The target was a GAF domain-containing protein from Calditrichota, with this sequence: MNSTSAPQVSDTPRVKTINDPWTRSLNQFMDELNDTVEYESGSLFLFENGTQSLKEVASKGDGIDFISSVSFPMGTGLSAWVAQKGKMVYLSDIHRGSRHGLNPIRSYLSLPLEISNRIIGVLNLGHTIPDAFSNSKLKKIQELSKEITRKIYNRRYLGFNSDDATDFVD

The starting design was a 72-residue minibinder: DLREKLRKFYSENAKKLKESKIEVEREYVGDEEIIKIKISDKSKKSSKISLSDLLELIKEIADIFFDDDDDD

A model of the two together, with the target as the first chain:
């Protein structure tokens, strides 16, 4: 019985399934990170090639929080500061009262993705529990972030350009 | 020197900080120095500091901690 139709033959196959192992790798990293250090909201930003603009290329979780507004491009958010300075910042206990009722982020981490003395992006993690990232978890996050940073760097050397990363935004 | 820069920071931002308390502690995670920041709102009735102002204060105080390590 072949009434279960083949996967969406009319779909645009070039976009979804064939040439997107890169998106799968980024999403897999976010999943593996969450399995290891448990976070509520996570986002991965990379610099667009030839620009100083950070673009979100992967995310996980429901992220309505006041910190996620740091996607402002022109160096106005914490992620932009982290990318400029190359320093990790951990907001270990954010308590601003009950005004942030839906899914309030109580701890937030922003760390640069650095390789060969160059920052190529920023990883942001948030949790609704204060001080959710103990020092041992912070160390593990740093180790895992180095792995994804090498993967991103190696992709650049294999000839992919920023236009491929931009297609991931859509 | 760090202490004087911090006192200046708190003095210059006293009005904003009266409604928010920002506590900063330098820590090491493995070989990496990080800044651990705790934020509480002293005004329970309303938060008068905007999110952008809060983020700017976080960046400013983090600058003090990292720049005062004298990578000059």
């Amino acid at each position: 019985m072949n009434s279960t139709s083949a996967p969406q033959v009319s779909d645009t196959p070039r976009v979804k399934t064939i040439n997107d192992p890169w998106t799968r790798s980024l999403n897999q990293f976010m999943d593996e990170l969450n399995d290891t250090v448990e976070y509520e909201s996570g986002s991965l930003f990379l610099f667009e090639n030839g620009t100083q603009s950070l673009k979100e290329v992967a995310s996980k979780g429901d992220g309505i929080d006041f910190i996620s507004s740091v996607s402002f491009p022109m160096g106005t958010g914490l992620s932009a500061w982290v990318a400029q300075k190359g320093k990790m910042v951990y907001l270990s206990d954010i308590h601003r009262g009950s005004r942030h009722g839906l899914n309030p982020i109580r701890s937030y981490l922003s760390l640069p993705l650095e390789i060969s003395n160059r920052i190529i992006g920023v990883l942001n993690l948030g949790h609704t529990i204060p001080d959710a990232f103990s020092n041992s978890k912070l160390k593990k996050i740093q180790e895992l972030s180095k792995e994804i940073t090498r993967k991103i760097y190696n992709r650049r050397y294999l000839g992919f350009n920023s236009d491929d990363a931009t297609d991931f935004v859509d | 020197d760090l202490r004087e820069k911090l006192r200046k920071f708190y003095s210059e931002n006293a009005k904003k900080l009266k409604e928010s308390k920002i506590e900063v502690e330098r820590e090491y995670v493995g070989d990496e120095e990080i800044i651990k920041i705790k934020i509480s709102d002293k005004s329970k009735k309303s938060s008068k500091i905007s999110l952008s102002d809060l983020l700017e204060l976080i960046k400013e105080i983090a600058d003090i901690f990292f720049d005062d390590d004298d990578d000059d």

The site centred on a target strand running from V89 to H95, flanked by a helical surface around W81 and another bearing N135, L138, K139 and Q142. The binder paired its second strand with the target strand, laid its second helix against W81, and reached the N135 helix with its first strand. All structures and binding outcomes described here were computed, not measured. Each round altered the best design so far, called the parent.

Round 1 made the replacement A62R in the binder's second helix, where alanine rested against target W81. Swapping in arginine left a far weaker predicted binder, with no reliable bound arrangement. A long, charged side chain probably could not fit where a methyl group had met the indole ring.

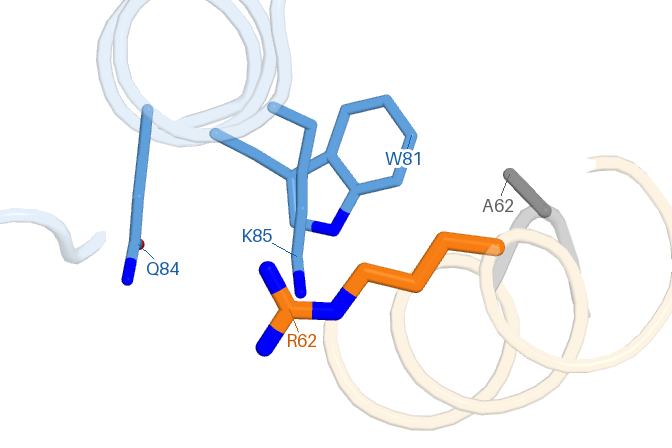
A62R is shown with the old side chain in gray, the new one in orange, and target W81, Q84 and K85 in blue. The close-ups each come from a single predicted structure, whose polar contacts are dashed; the description keeps to bonds found in a majority of the models.

Round 2 tested K36M+K45Y+K59F+D63Q. Strand residue K36 touched target Y90 and S92, and loop residue K45 grazed R99. On the helix, K59 contacted target T76, L78 and W81, while D63 hydrogen-bonded to W81 and formed a salt bridge with K85. For this set, predicted binding was far lower. No dependable complex emerged, and although losing the salt bridge may have contributed, no single replacement could be blamed.

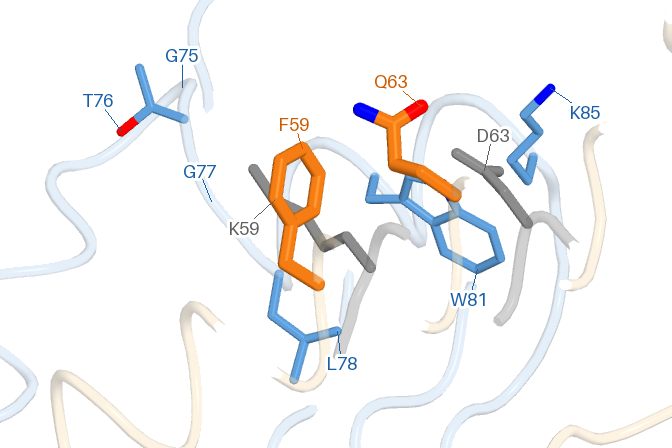
K59F and D63Q are shown with target T76, L78, W81 and K85.

Round 3 introduced K48Y at a loop position with no stable target contact. Modelled binding was essentially unaffected, and the parent was retained. The tyrosine only brushed target R96, probably burying too little surface to matter.

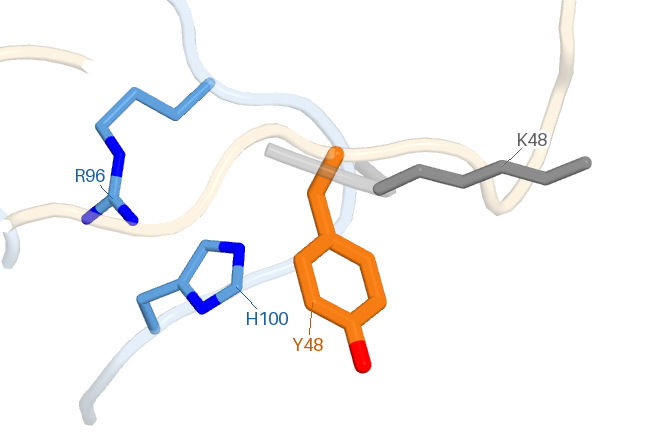
K48Y is shown with target R96 and H100.

Round 4 combined I34R+K38R+I39R+F66E. The three strand residues touched target M88, D93 and I94, respectively, and the binder's helical F66 lay against target W81 and K87. The computed verdict was strongly detrimental, and the binder could not be placed with confidence. Putting charges at three hydrophobic contacts was a plausible cause.

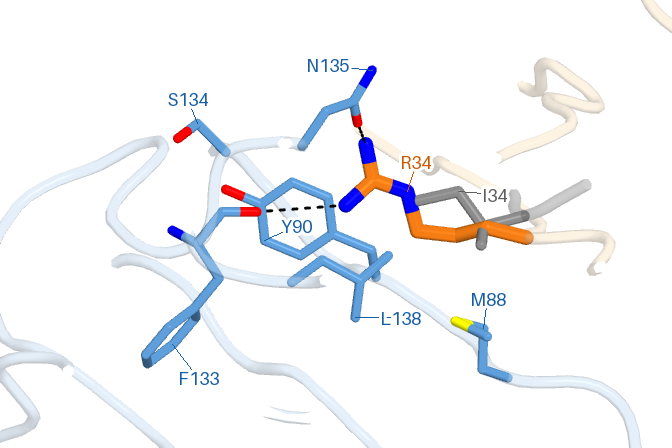
I34R is shown with target M88, Y90 and L138.

Round 5 made I49G in the loop, where the backbone hydrogen-bonded to target R96. Swapping in glycine left an about equally good predicted binder, and the replacement was not kept. The position lost its regular contact, suggesting that this bond contributed little.

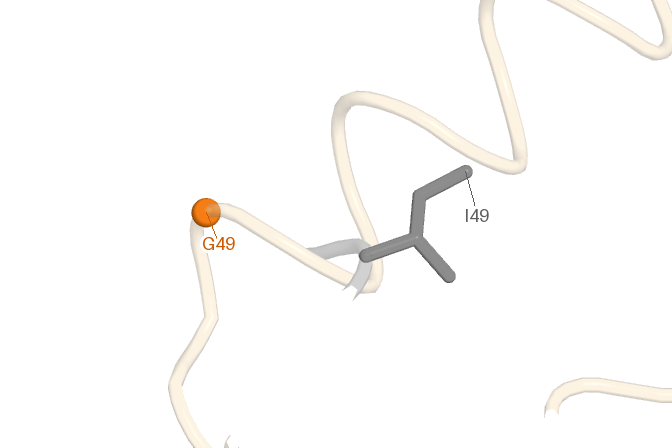
I49G is shown in close-up.

Round 6 tested F66E alone, replacing the binder ring that met target W81 and K87. For this variant, predicted binding was lower. Glutamate touched target K85 instead, while binder E33 gained a salt bridge to K87 and binder I35 a backbone bond to M88. These gains apparently did not compensate for trading nonpolar contact at W81 for a carboxylate.

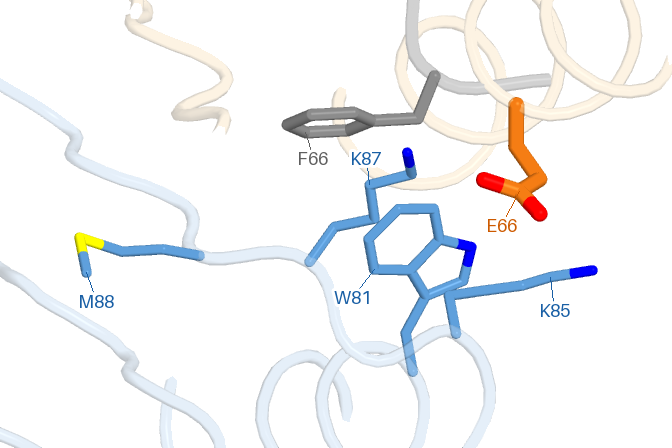
Binder F66E is shown with target W81, K85, K87 and M88.

Round 7 introduced L51N in the second helix, where leucine leaned on the target's F66. Modelled binding improved, and this variant became the parent. Asparagine kept that contact and added a hydrogen bond to target R96. Elsewhere, binder L55 reached target G77, while binder I39 lost its contact with I94 and binder D63 its hydrogen bond to W81. A small amide probably suited a spot bordered by both an aromatic ring and an arginine.

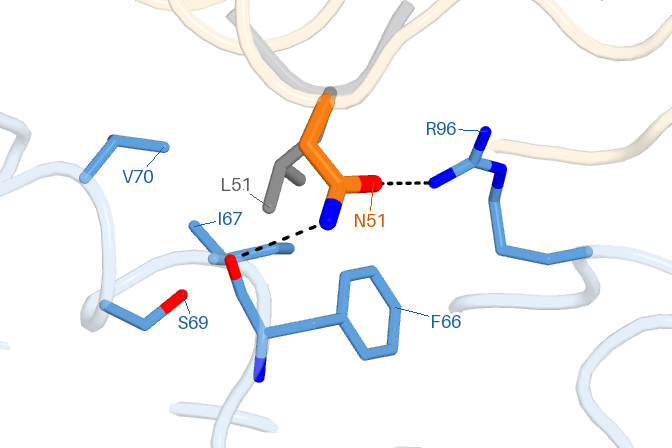
L51N is shown with target F66, V70 and R96.

Round 8 made D41S at the end of the second strand, where aspartate paired through its backbone with target H95 and touched R96. The replacement was predicted to be inconsequential and was set aside. Serine preserved both contacts, and binder S47 gained a backbone bond to R96. Main-chain pairing apparently did not require the acidic side chain.

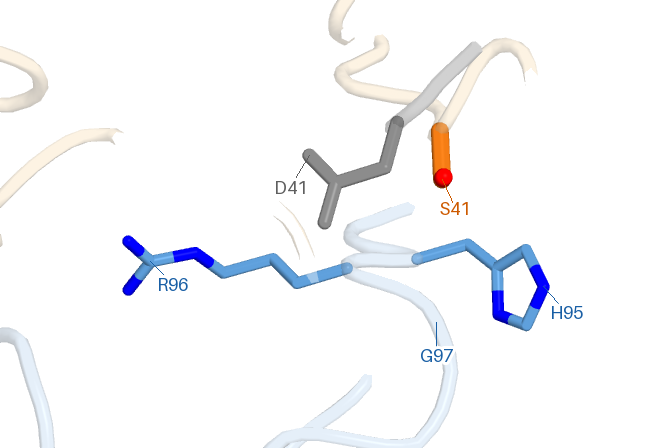
D41S is shown with target H95, R96 and G97.

Round 9 tested I39E, at a strand residue whose backbone bonded to target D93 and H95. Swapping in glutamate left a much weaker predicted binder, without a trustworthy docked structure. Isoleucine favors strands and tolerates burial, whereas a carboxylate near target I94 and D93 may have been both poorly solvated and repelled.

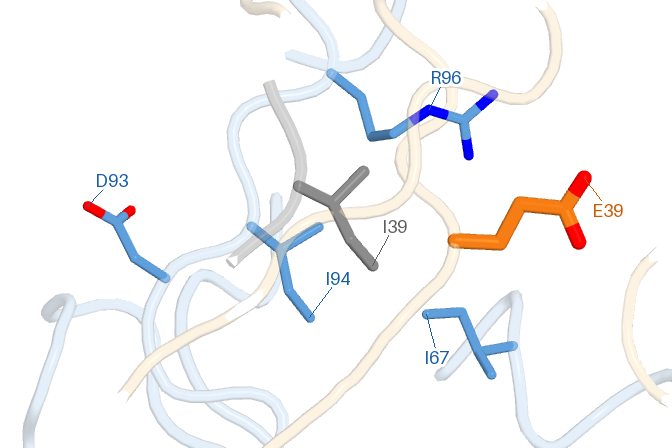
I39E is shown with target I67, D93, I94 and R96.

Round 10 combined V29Q+I35H+D41N+E56D. On the first strand, V29 nestled against target L138, K139 and Q142. Binder I35 and D41 paired with target Y90 and H95, respectively, and helical E56 had no lasting contact. For this combination, computed binding was far lower, and no convincing complex formed. Polar groups at the hydrophobic positions 29 and 35 were reasonable suspects, but neither was tested alone.

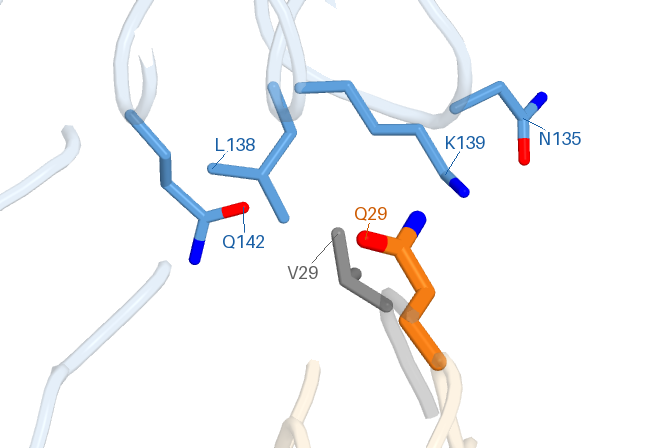
V29Q is shown with target N135, L138, K139 and Q142.

Round 11 made F66A, again replacing the binder phenylalanine beside target W81 and K87. Predicted binding improved, and F66A joined L51N in the parent. Alanine kept both contacts, and binder D63 regained its hydrogen bond to W81, although binder L55 left target G77. A small, helix-favoring side chain may have seated the helix better without the charge that glutamate had brought.

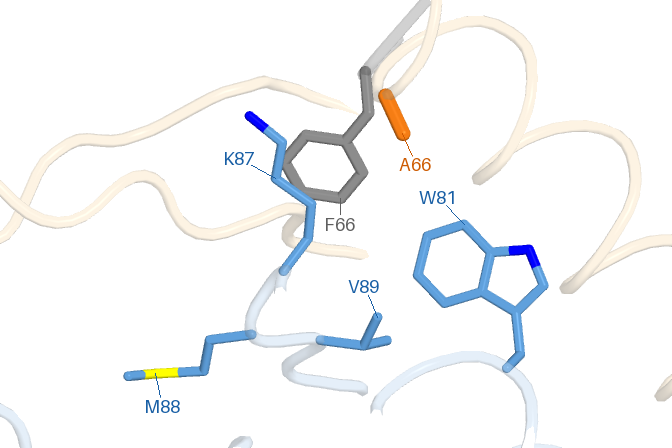
Binder F66A is shown with target W81, K87, M88 and V89.

Round 12 introduced D41E, where aspartate paired with target H95 and now also formed a salt bridge with R96. The computed verdict was neutral, so the parent stood. Glutamate made the same contacts, suggesting that the extra length was easily accommodated.

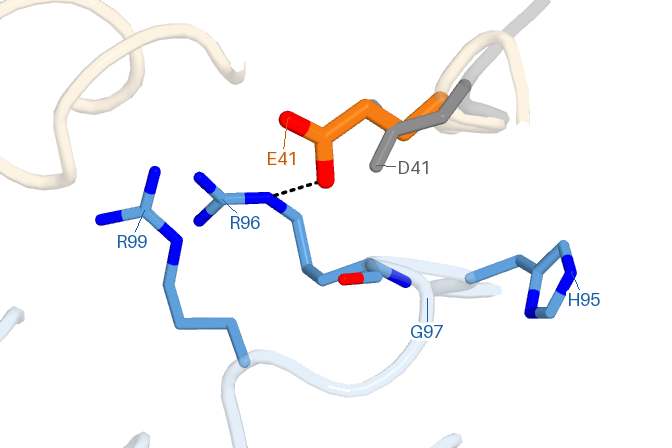
D41E is shown with target H95, R96, G97 and R99.

Round 13 tested E33A+K38R+S46G+K59L. On the strand, E33 formed a salt bridge with target K87, and K38 touched target D93. Loop residue S46 had no stable partner, and helical K59 lay on target W81. Swapping in all four gave a stronger predicted binder, which became the parent. A33 and G46 made no persistent contact, but R38 hydrogen-bonded to target S92 and formed salt bridges with D93 and D131, while L59 covered target L78 and W81. Binder Y28 and E32 also gained hydrogen bonds to target N135 and Q142. Arginine's broad guanidinium group plausibly suited the acidic patch, and leucine the nonpolar one, though their contributions were not separated.

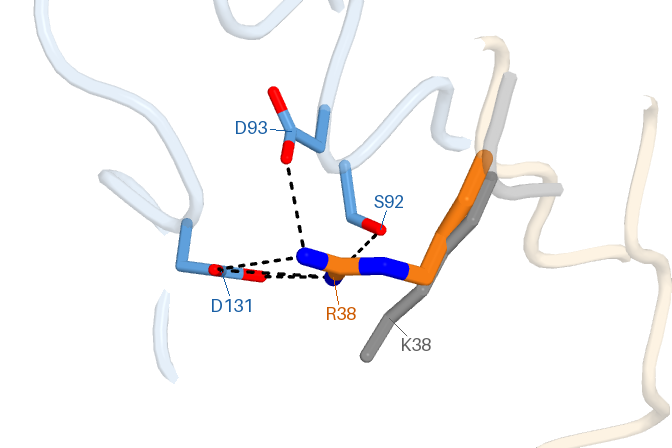
K38R is shown with target S92, D93 and D131.

Round 14 repeated D41E in the new parent, where aspartate still engaged target H95 and R96. Predicted binding held steady, and aspartate stayed. Glutamate again reproduced the backbone pairing and salt bridge, apparently adding nothing.

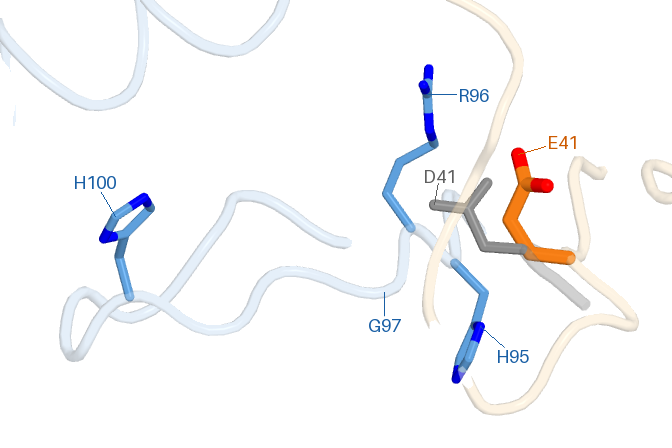
D41E is shown with target H95, R96, G97 and H100.

Round 15 combined E19I+D41E+S47K+A66K. E19, in the first helix, had no regular target contact, and D41 held target H95 and R96. The backbone of loop residue S47 bonded to target R99, and A66 touched target W81. Modelled binding suffered. K47 lost the R99 bond, K66 met both W81 and K85, and binder D63 lost its salt bridge to K85, although the second strand gained contacts with target K87 and S92. Placing lysine beside the target's K85 may have been unfavorable, but this was not isolated.

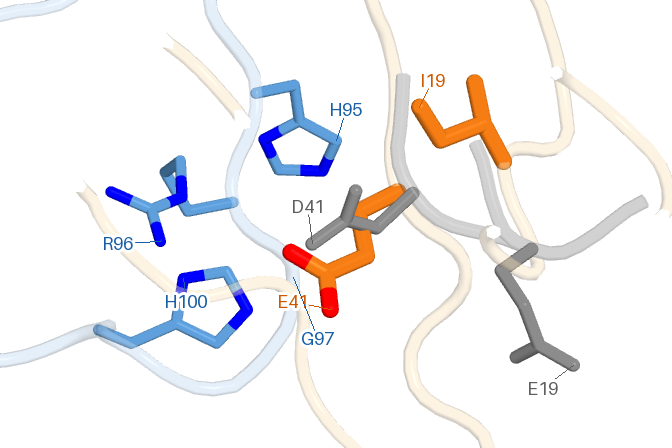
D41E and E19I are shown with target H95, R96, G97 and H100.

Round 16 tested K44T+N51E+S52N+D63I. Loop residue K44 grazed target S98. In the helix, N51 engaged target F66 and R96, S52 had no stable partner, and D63 bonded to target W81 and K85. The predicted verdict was detrimental. T44 gained a backbone bond to S98, N52 skimmed target V70, and I63 lay against target F72 and W81. However, E51 kept only the F66 contact, the polar bonds at position 63 vanished, and binder E32 lost its bond to Q142. These losses probably outweighed the gains.

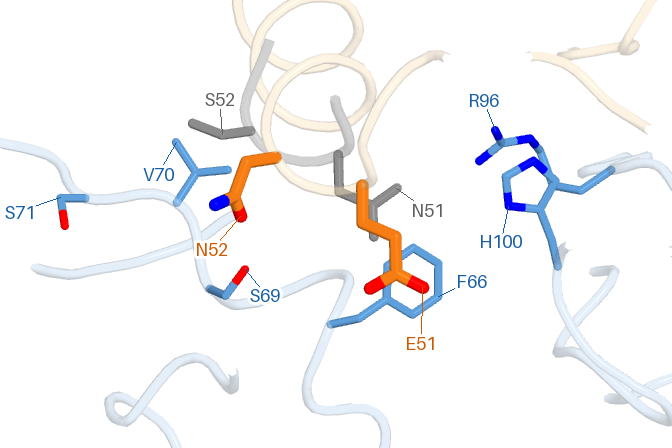
N51E and S52N are shown with target F66, V70 and R96.

The best design was therefore that of round 13, carrying E33A+K38R+S46G+L51N+K59L+F66A. It had a confidently modelled interface and was predicted to bind far better than the starting design. Its sequence was: DLREKLRKFYSENAKKLKESKIEVEREYVGDEAIIKIRISDKSKKGSKISNSDLLELILEIADIFADDDDDD

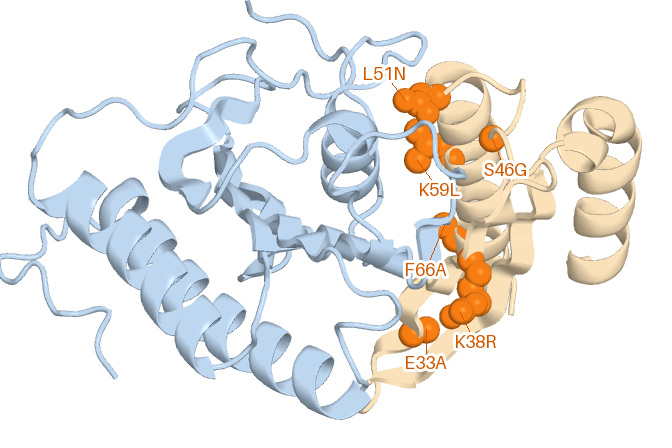
The final complex is shown with the target in pale blue, the binder in pale orange, and side chains that differ from the start as orange spheres.

For this target, the predictions favored a binder strand, spanning positions 35 to 41, paired with the target backbone from M88 to H95. They favored isoleucine at binder position 39 and, on evidence from combined replacements only, hydrophobic residues at 29, 34 and 35 and arginine at 38, facing target D93 and D131. Around target W81, the preferred helix carried small alanines at 62 and 66, with less direct support for leucine at 59 and aspartate at 63. A neutral amide at 51 suited target F66 and R96. Binder positions 41, 48 and 49 tolerated the single replacements tried, without predicted gain. The clearest things to avoid were a bulky charged residue at 62 and a charge at 39 or 66.